Student: A tryptophan, the bulkiest of residues, sits in a helix at this site on our target, the 3-hydroxyacyl-thioester dehydratase HtdZ. What suits the surface around it?

The target: MKKLVFENLKELSNIEGKQLPVGEWYTVTQQMINDFANATLDKQWIHIDEEKAAKYSPTKTTIAHGFMSVSMLSELISKQFEVKSVIMGLNYGLNKVRFPNPVPVNSELRLISSVKLIEDFQNGKKLTFDCTIEIKGQEKPACVAEFIFVLFE

The starting minibinder, 64 residues long: SYMTPEEMAERIEELYEKAMDGEATDEEYEELKELLYEYFDRNDSDDEEENMKIGMIYMEFLGV

Backbone model:
């Protein structure tokens, strides 16, 4: 799917209430999980210990941290649209987050997102996105979130 | 005192049911957490059915 391209923040009104292009599939590898575990200090066996995961986990594999999915939202969103006049974007926060389904290693995920609300914020815009990160072949998603991003030009 | 993996699993299941019913005390929640950590840290059960059951409890109670 092609990225949406806007010249300036004013044009963003055109997508309020609309779905952004469907994200590309990406694979969650053990290396990504291990890197996230090291960075966050969350080295629980369910994420990094393949032997214990095979023995004890209902997935029989390691799984990604739920927060890894959340941490990727700004990068995933940035691939869906661009505003040429923007000089800065900030992760402002989240309103809510849920993790309905575990993410086994080597799962393929993609972002489905829509623009819930656009508000004036200082000299820029505050965008609230309804985000779902799907797991290929599964009905329950990896993550459901309301993500807030601020753009300045 | 020492608990066998089977004894730990039985206590874990009991505490988990209390937690799910909203009847566990703060002390019982802490006991459940500590037993789950010890169970997987010791890693000395070969009972596949028990392993799977306690693993599922871990995922529901402590995992993400």
């Amino acid at each position: 799917m092609k990225k949406l391209v806007f010249e300036n923040l004013k044009e963003l009104s055109n997508i309020e209430g609309k779905q952004l292009p469907v994200g590309e599939w990406y694979t969650v590898t053990q290396q990504m999980i291990n890197d996230f575990a090291n960075a966050t200090l969350d080295k629980q066996w369910i994420h990094i210990d393949e032997e214990k995961a095979a023995k004890y986990s209902p997935t029989k594999t390691t799984i990604a941290h739920g927060f890894m999915s959340v941490s990727m939202l700004s990068e995933l969103i940035s691939k869906q649209f661009e505003v040429k006049s923007v000089i800065m974007g900030l992760n402002y926060g989240l309103n809510k987050v849920r993790f309905p389904n575990p993410v086994p290693v080597n799962s393929e995920l993609r972002l489905i997102s829509s623009v819930k609300l656009i508000e004036d914020f200082q000299n820029g815009k505050k965008l609230t996105f309804d985000c779902t990160i799907e797991i290929k072949g599964q009905e329950k998603p990896a993550c459901v979130a309301e993500f807030i991003f601020v753009l300045f030009e | 005192s020492y608990m066998t993996p089977e004894e730990m699993a039985e206590r874990i299941e009991e505490l988990y049911e209390k937690a799910m019913d909203g009847e566990a005390t703060d002390e019982e929640y802490e006991e459940l957490k500590e037993l789950l950590y010890e169970y997987f840290d010791r890693n000395d059960s070969d009972d596949e059915e028990e392993n799977m059951k306690i693993g599922m409890i871990y995922m529901e109670f402590l995992g993400v």

Tutor: Every structure and outcome here reflects a computed view of the interface, not an experiment. The starting design has no reliable placement on the target.

Student: Then binder M52 in helix 3 and G63 in the tail have no defined partners. What does M52R+G63N do to the interaction?

Tutor: It is predicted to tighten it, and this candidate becomes the running best. R52 grazes target Y56, and the N63 backbone hydrogen-bonds to target Q44. Replacing flexible glycine may steady the tail, but either swap could be responsible.

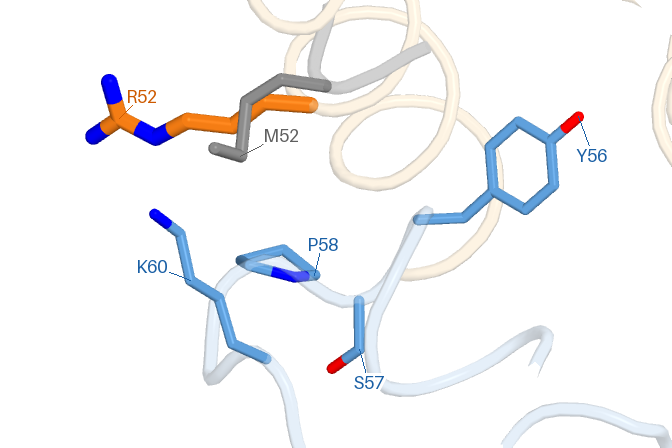
M52R near target Y56, P58 and K60, with the old side chain gray, the new one orange and target residues blue. In every panel, a dashed line is a polar contact in that particular model; the description keeps to bonds found in a majority of the models.

Student: Binder loop residue N43 rests against target K52 and Y56 and hydrogen-bonds to K55 and Y56. Its neighbor D44 brushes target Y56, and M56 in helix 3 lies against target P58. Does N43D+D44E+M56A make the binder less sticky?

Tutor: No, stickier in the prediction, so all three carry forward. D43 keeps its packing and its bond to target Y56, and forms a salt bridge with target K55. E44 and A56 only skim the old partners. Pairing an acid with lysine plausibly helps, though that swap isn't isolated.

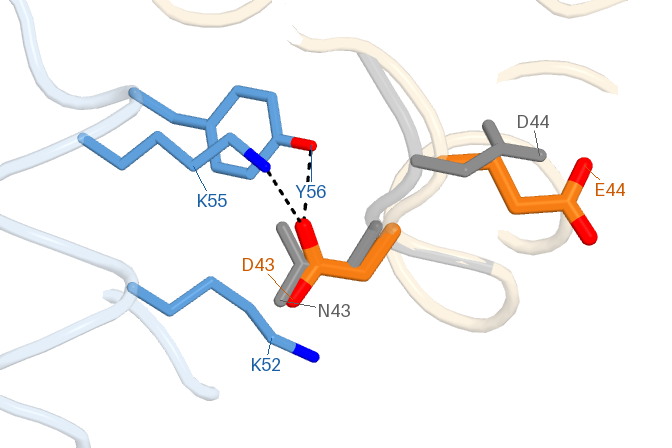
N43D+D44E beside target K52, K55 and Y56.

Student: Binder loop residue D46 grazes target K55. The terminal V64 nestles against target I46 and I63, with backbone hydrogen bonds to H47 and G66. Is D46S+V64S harmful or helpful?

Tutor: Very harmful, apparently: the prediction no longer settles on a placement. Small, polar serine probably cannot replace valine against the isoleucines, but D46S may contribute.

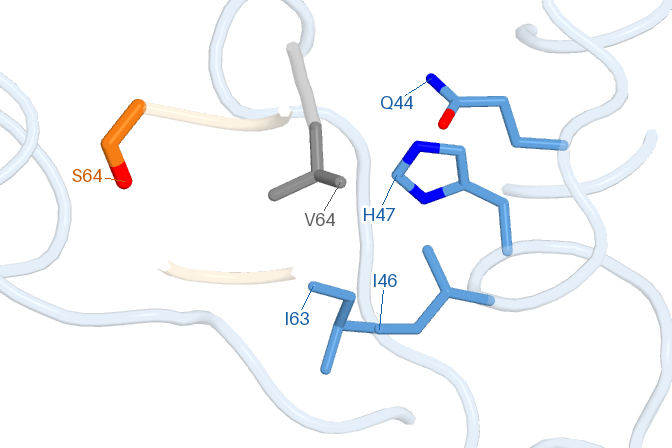
V64S laid onto the earlier design's pose, near target I46, H47 and I63.

Student: Binder Y58, in helix 3, hydrogen-bonds to target Q44 and leans on W45 and I46. Is Y58W+V64Y, which also replaces that terminal valine, an upgrade?

Tutor: No, a predicted downgrade, with no dependable binding position. Both side chains grow, so crowding is possible, and tryptophan lacks tyrosine's hydroxyl.

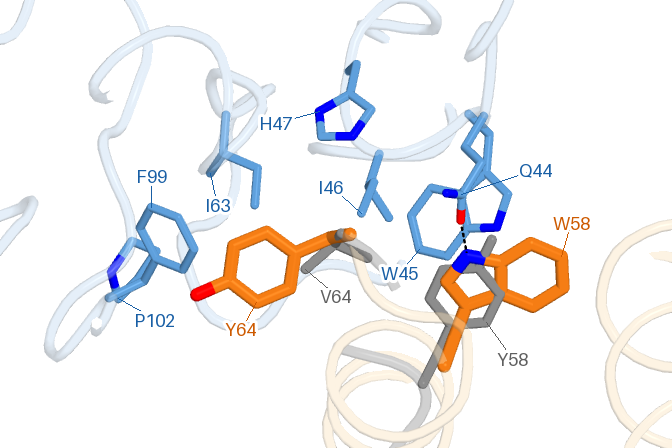
Y58W+V64Y around target Q44, W45, I46 and I63.

Student: Binder N51 in helix 3 contacts target K55 and Y56, while binder Y58 and N63 both bond to target Q44. How does N51W+Y58H+N63Y affect the interaction?

Tutor: It is expected to loosen greatly, and the placement becomes uncertain. Histidine may cover target W45 and I46 poorly, or the added aromatics may not fit.

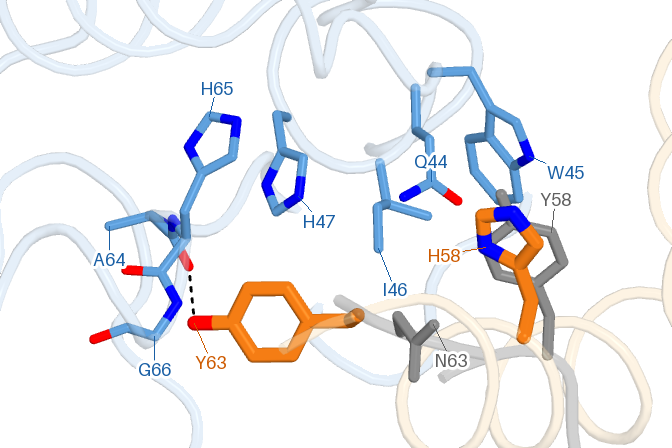
Y58H+N63Y near target Q44, W45, I46 and H65.

Student: Binder F40 in helix 2 sits against target W45 and Y56, its backbone bonding to K52. Binder D43 holds the salt bridge to target K55. Is F40L+D43E less sticky?

Tutor: Yes, far less sticky as modelled, without a credible docked arrangement. Both swaps look conservative, but leucine gives up ring-to-ring packing and glutamate carries the charge farther out. Either could spoil the fit.

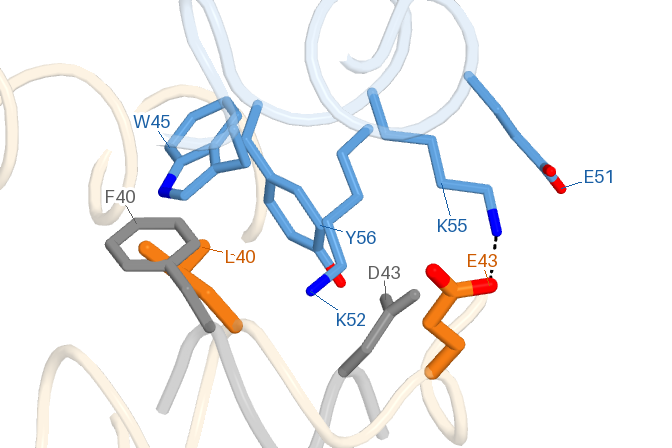
F40L+D43E beside target W45, K52, K55 and Y56.

Student: Does V64L alone help or harm, where the binder's valine meets target I46 and I63?

Tutor: It harms predicted binding. L64 keeps no consistent contact with the target. Leucine is also hydrophobic, so valine's compact, branched shape seems to matter.

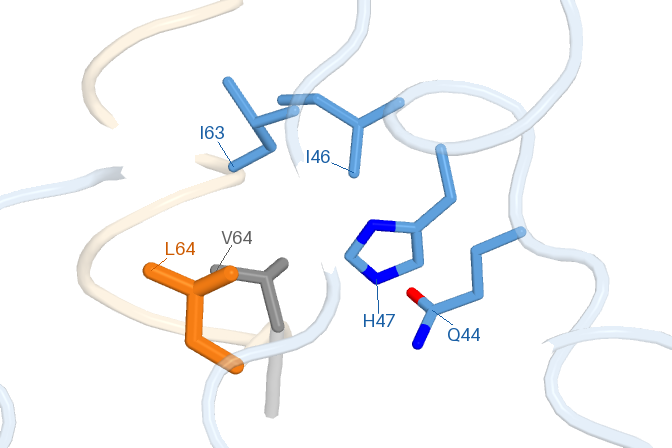
V64L near target I46, H47 and I63.

Student: In the running best, binder R52 hydrogen-bonds to the backbone of target A54, K55 and S57, and lies against the similarly charged K60. Binder Y58 meets target Q44, W45 and I46. Is R52Q+Y58Q an upgrade?

Tutor: No, a large computed downgrade, leaving no trustworthy placement. Any relief from charge repulsion is probably outweighed by losing arginine's hydrogen bonds, tyrosine's ring, or both.

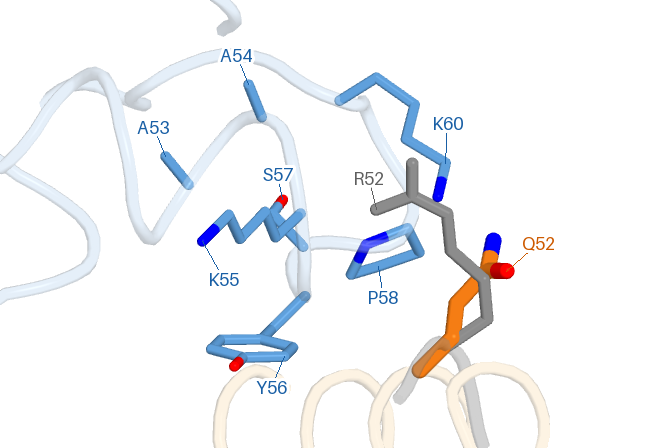
R52Q beside target A54, K55, S57 and K60.

Student: Binder Y39 in helix 2 rests on target Y56, and V64 on the two target isoleucines. What does Y39H+V64E do to the interaction?

Tutor: It loosens it sharply in the prediction, and the binder finds no clear seat. A charge beside isoleucines is likely costly, though the smaller ring at 39 could also hurt.

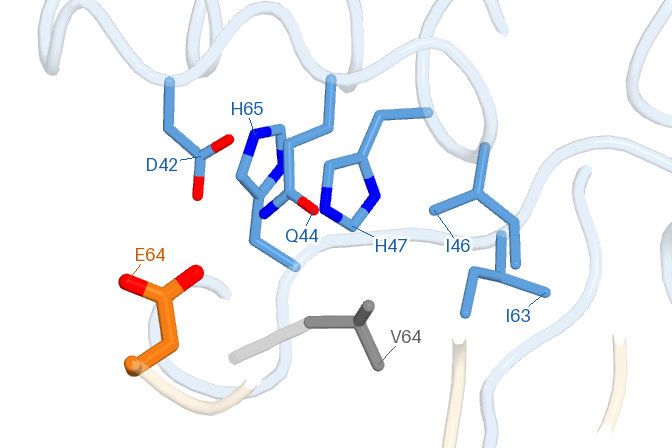
V64E laid onto the earlier design's pose, near target D42, I46 and I63.

Student: Binder loop residue S45 bonds through its backbone to target K55. Does S45G reduce stickiness?

Tutor: No, predicted stickiness rises, and this becomes the running best. The G45 backbone bonds to both target K55 and Y56. Glycine's flexibility probably lets the loop turn closer.

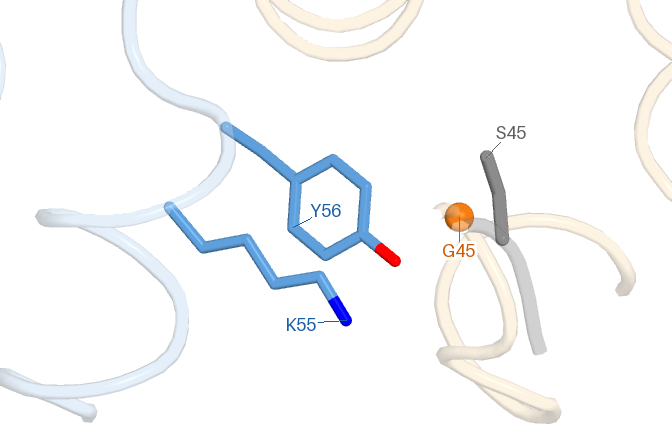
S45G beside target K55 and Y56.

Student: Binder E28 and L32, in helix 2, have no regular target partners. Is E28D+L32A harmful or helpful?

Tutor: Helpful, according to the prediction, and both are kept. Neither new residue engages the target, so contacts don't explain the gain.

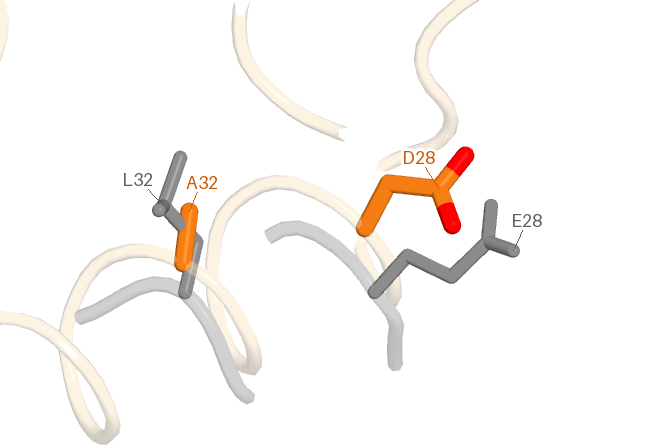
E28D+L32A, with no target residue close enough to draw.

Student: Is G45K an upgrade, at the binder glycine that bonds to target K55 and Y56?

Tutor: No, a steep predicted downgrade, with the placement unresolved. Glycine beats both serine and lysine here, suggesting a turn with little room for a side chain. Repulsion from target K55 might add to the cost.

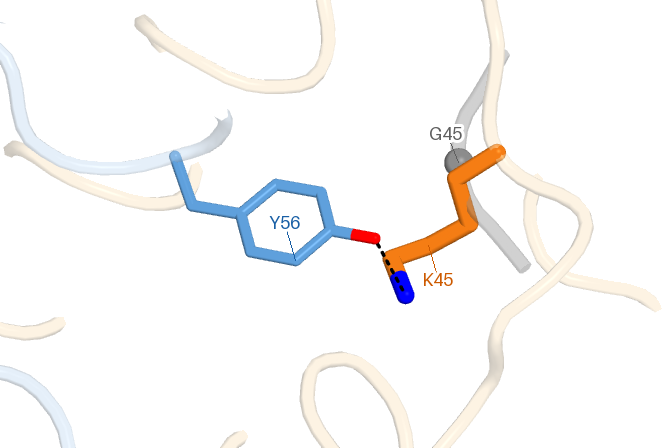
G45K beside target Y56.

Student: Binder D26 and Y29 in helix 2 and I54 in helix 3 lack lasting target contacts, while L62 in the tail brushes target Q44. What does D26Y+Y29E+I54V+L62M do?

Tutor: It tightens the modelled interaction, giving a new running best. M62 still only brushes target Q44, and the others remain unengaged. The charges of binder R52 and target K60 are no longer close, which might help, but no single swap can take credit.

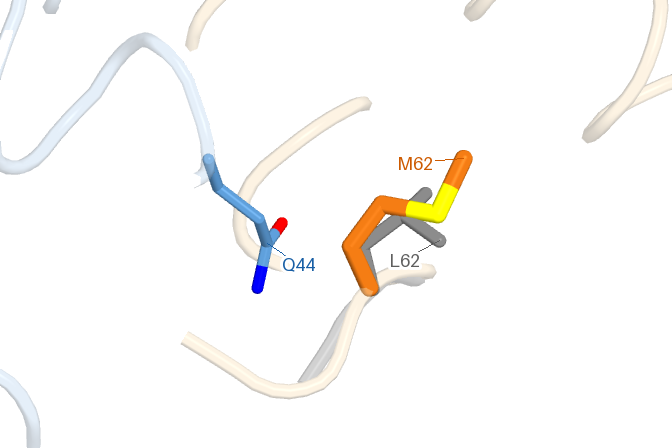
L62M beside target Q44.

Student: Binder M59 in helix 3 lies against target I46, P58 and P102. Binder Y2, in the opening loop, and A19, in helix 1, have no stable target partners. Is Y2N+A19V+M59I less sticky?

Tutor: No, about equally sticky by prediction, so the running best stands. I59 keeps target I46 and P58 and trades P102 for I63. N2 and V19 gain no partners.

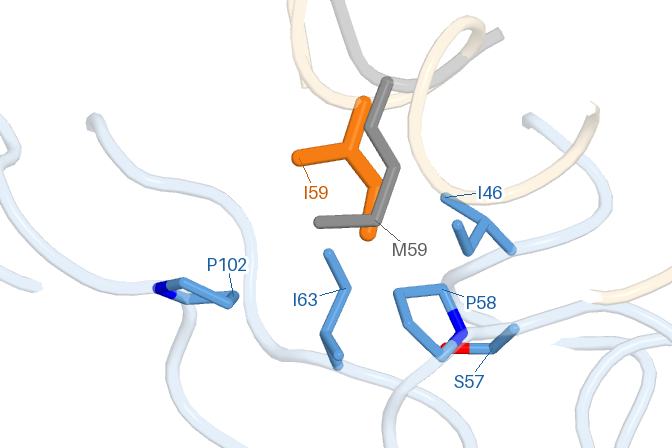
M59I among target I46, P58, I63 and P102.

Student: M20E+M59I pairs that swap with one in binder helix 1, where M20 makes no persistent target contact. Harmful or helpful?

Tutor: Neither, the prediction suggests, and it isn't kept. E20 stays out of the interface, and I59 makes the same trade.

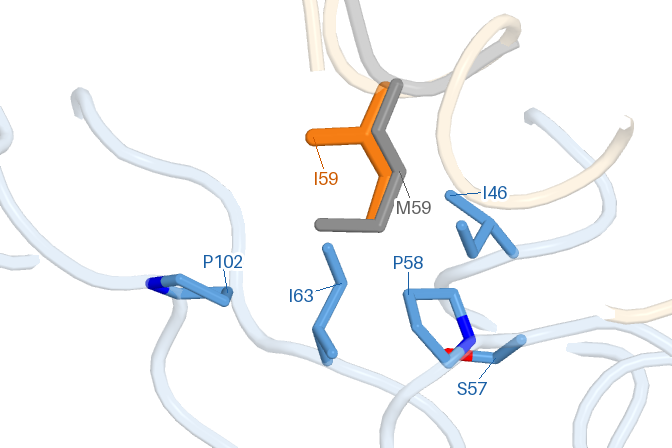
M59I near target I46, P58, I63 and P102.

Student: Is M59I alone an upgrade over the methionine against target I46, P58 and P102?

Tutor: No, more of a predicted sidegrade, so M59 stays. I59 again meets target I46, P58 and I63. One hydrophobic contact seems to compensate for another.

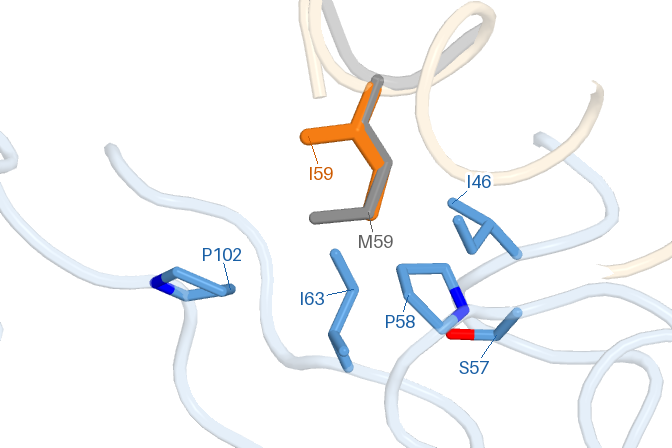
M59I with target I46, S57, P58 and I63.

Student: Binder E30 in helix 2 has no consistent target contact. What does E30Q+M59I do, with the same methionine replaced?

Tutor: Nothing notable; the computed interaction holds, and the running best is unchanged. Q30 picks up no contact and I59 packs as before, so this outlying charge appears unimportant.

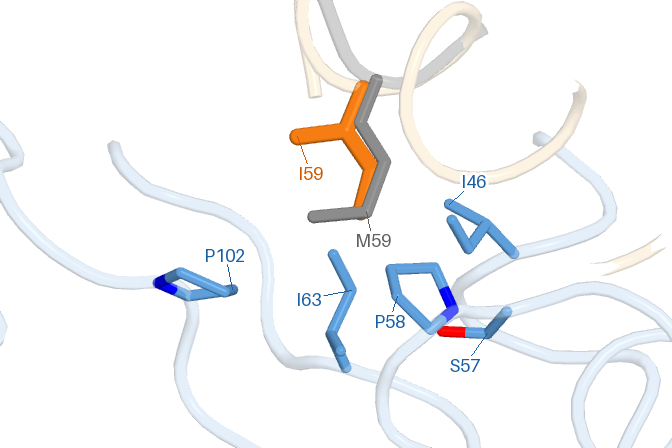
M59I beside target I46, P58, I63 and P102.

Student: Which design is best overall?

Tutor: The one combining M52R+G63N, N43D+D44E+M56A, S45G, E28D+L32A and D26Y+Y29E+I54V+L62M. It is predicted to bind far better than the start, with a confidently modelled interface.

Its sequence: SYMTPEEMAERIEELYEKAMDGEATYEDEEEAKELLYEYFDRDEGDDEEENRKVGAIYMEFMNV

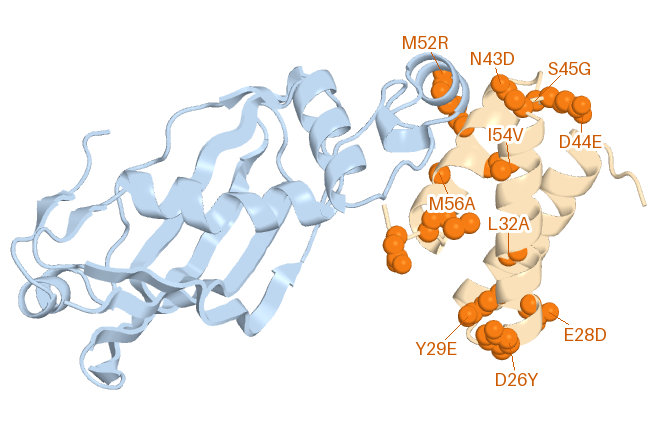
The final complex, with the target pale blue, the binder pale orange and side chains that differ from the start as orange spheres.

Student: So what does this target want from a binder?

Tutor: The predictions favor aromatic rings against its own: binder Y39 and F40 on target Y56, and binder F40 and Y58 on target W45. Around them they favor polar partners. Binder D43 pairs with target K55, binder R52 bonds to the target backbone, and binder Y58 and the N63 backbone bond to target Q44. Most of these positions change only in combination, so their separate importance is inferred.

Single swaps give clearer preferences: glycine at binder 45, valine at 64 against target I46 and I63, and a hydrophobic methionine or isoleucine at 59. The predictions argue against lysine at 45 and even leucine at 64. With less certainty, they also discourage polar or aromatic residues at 64 and replacing the rings at 39, 40 and 58.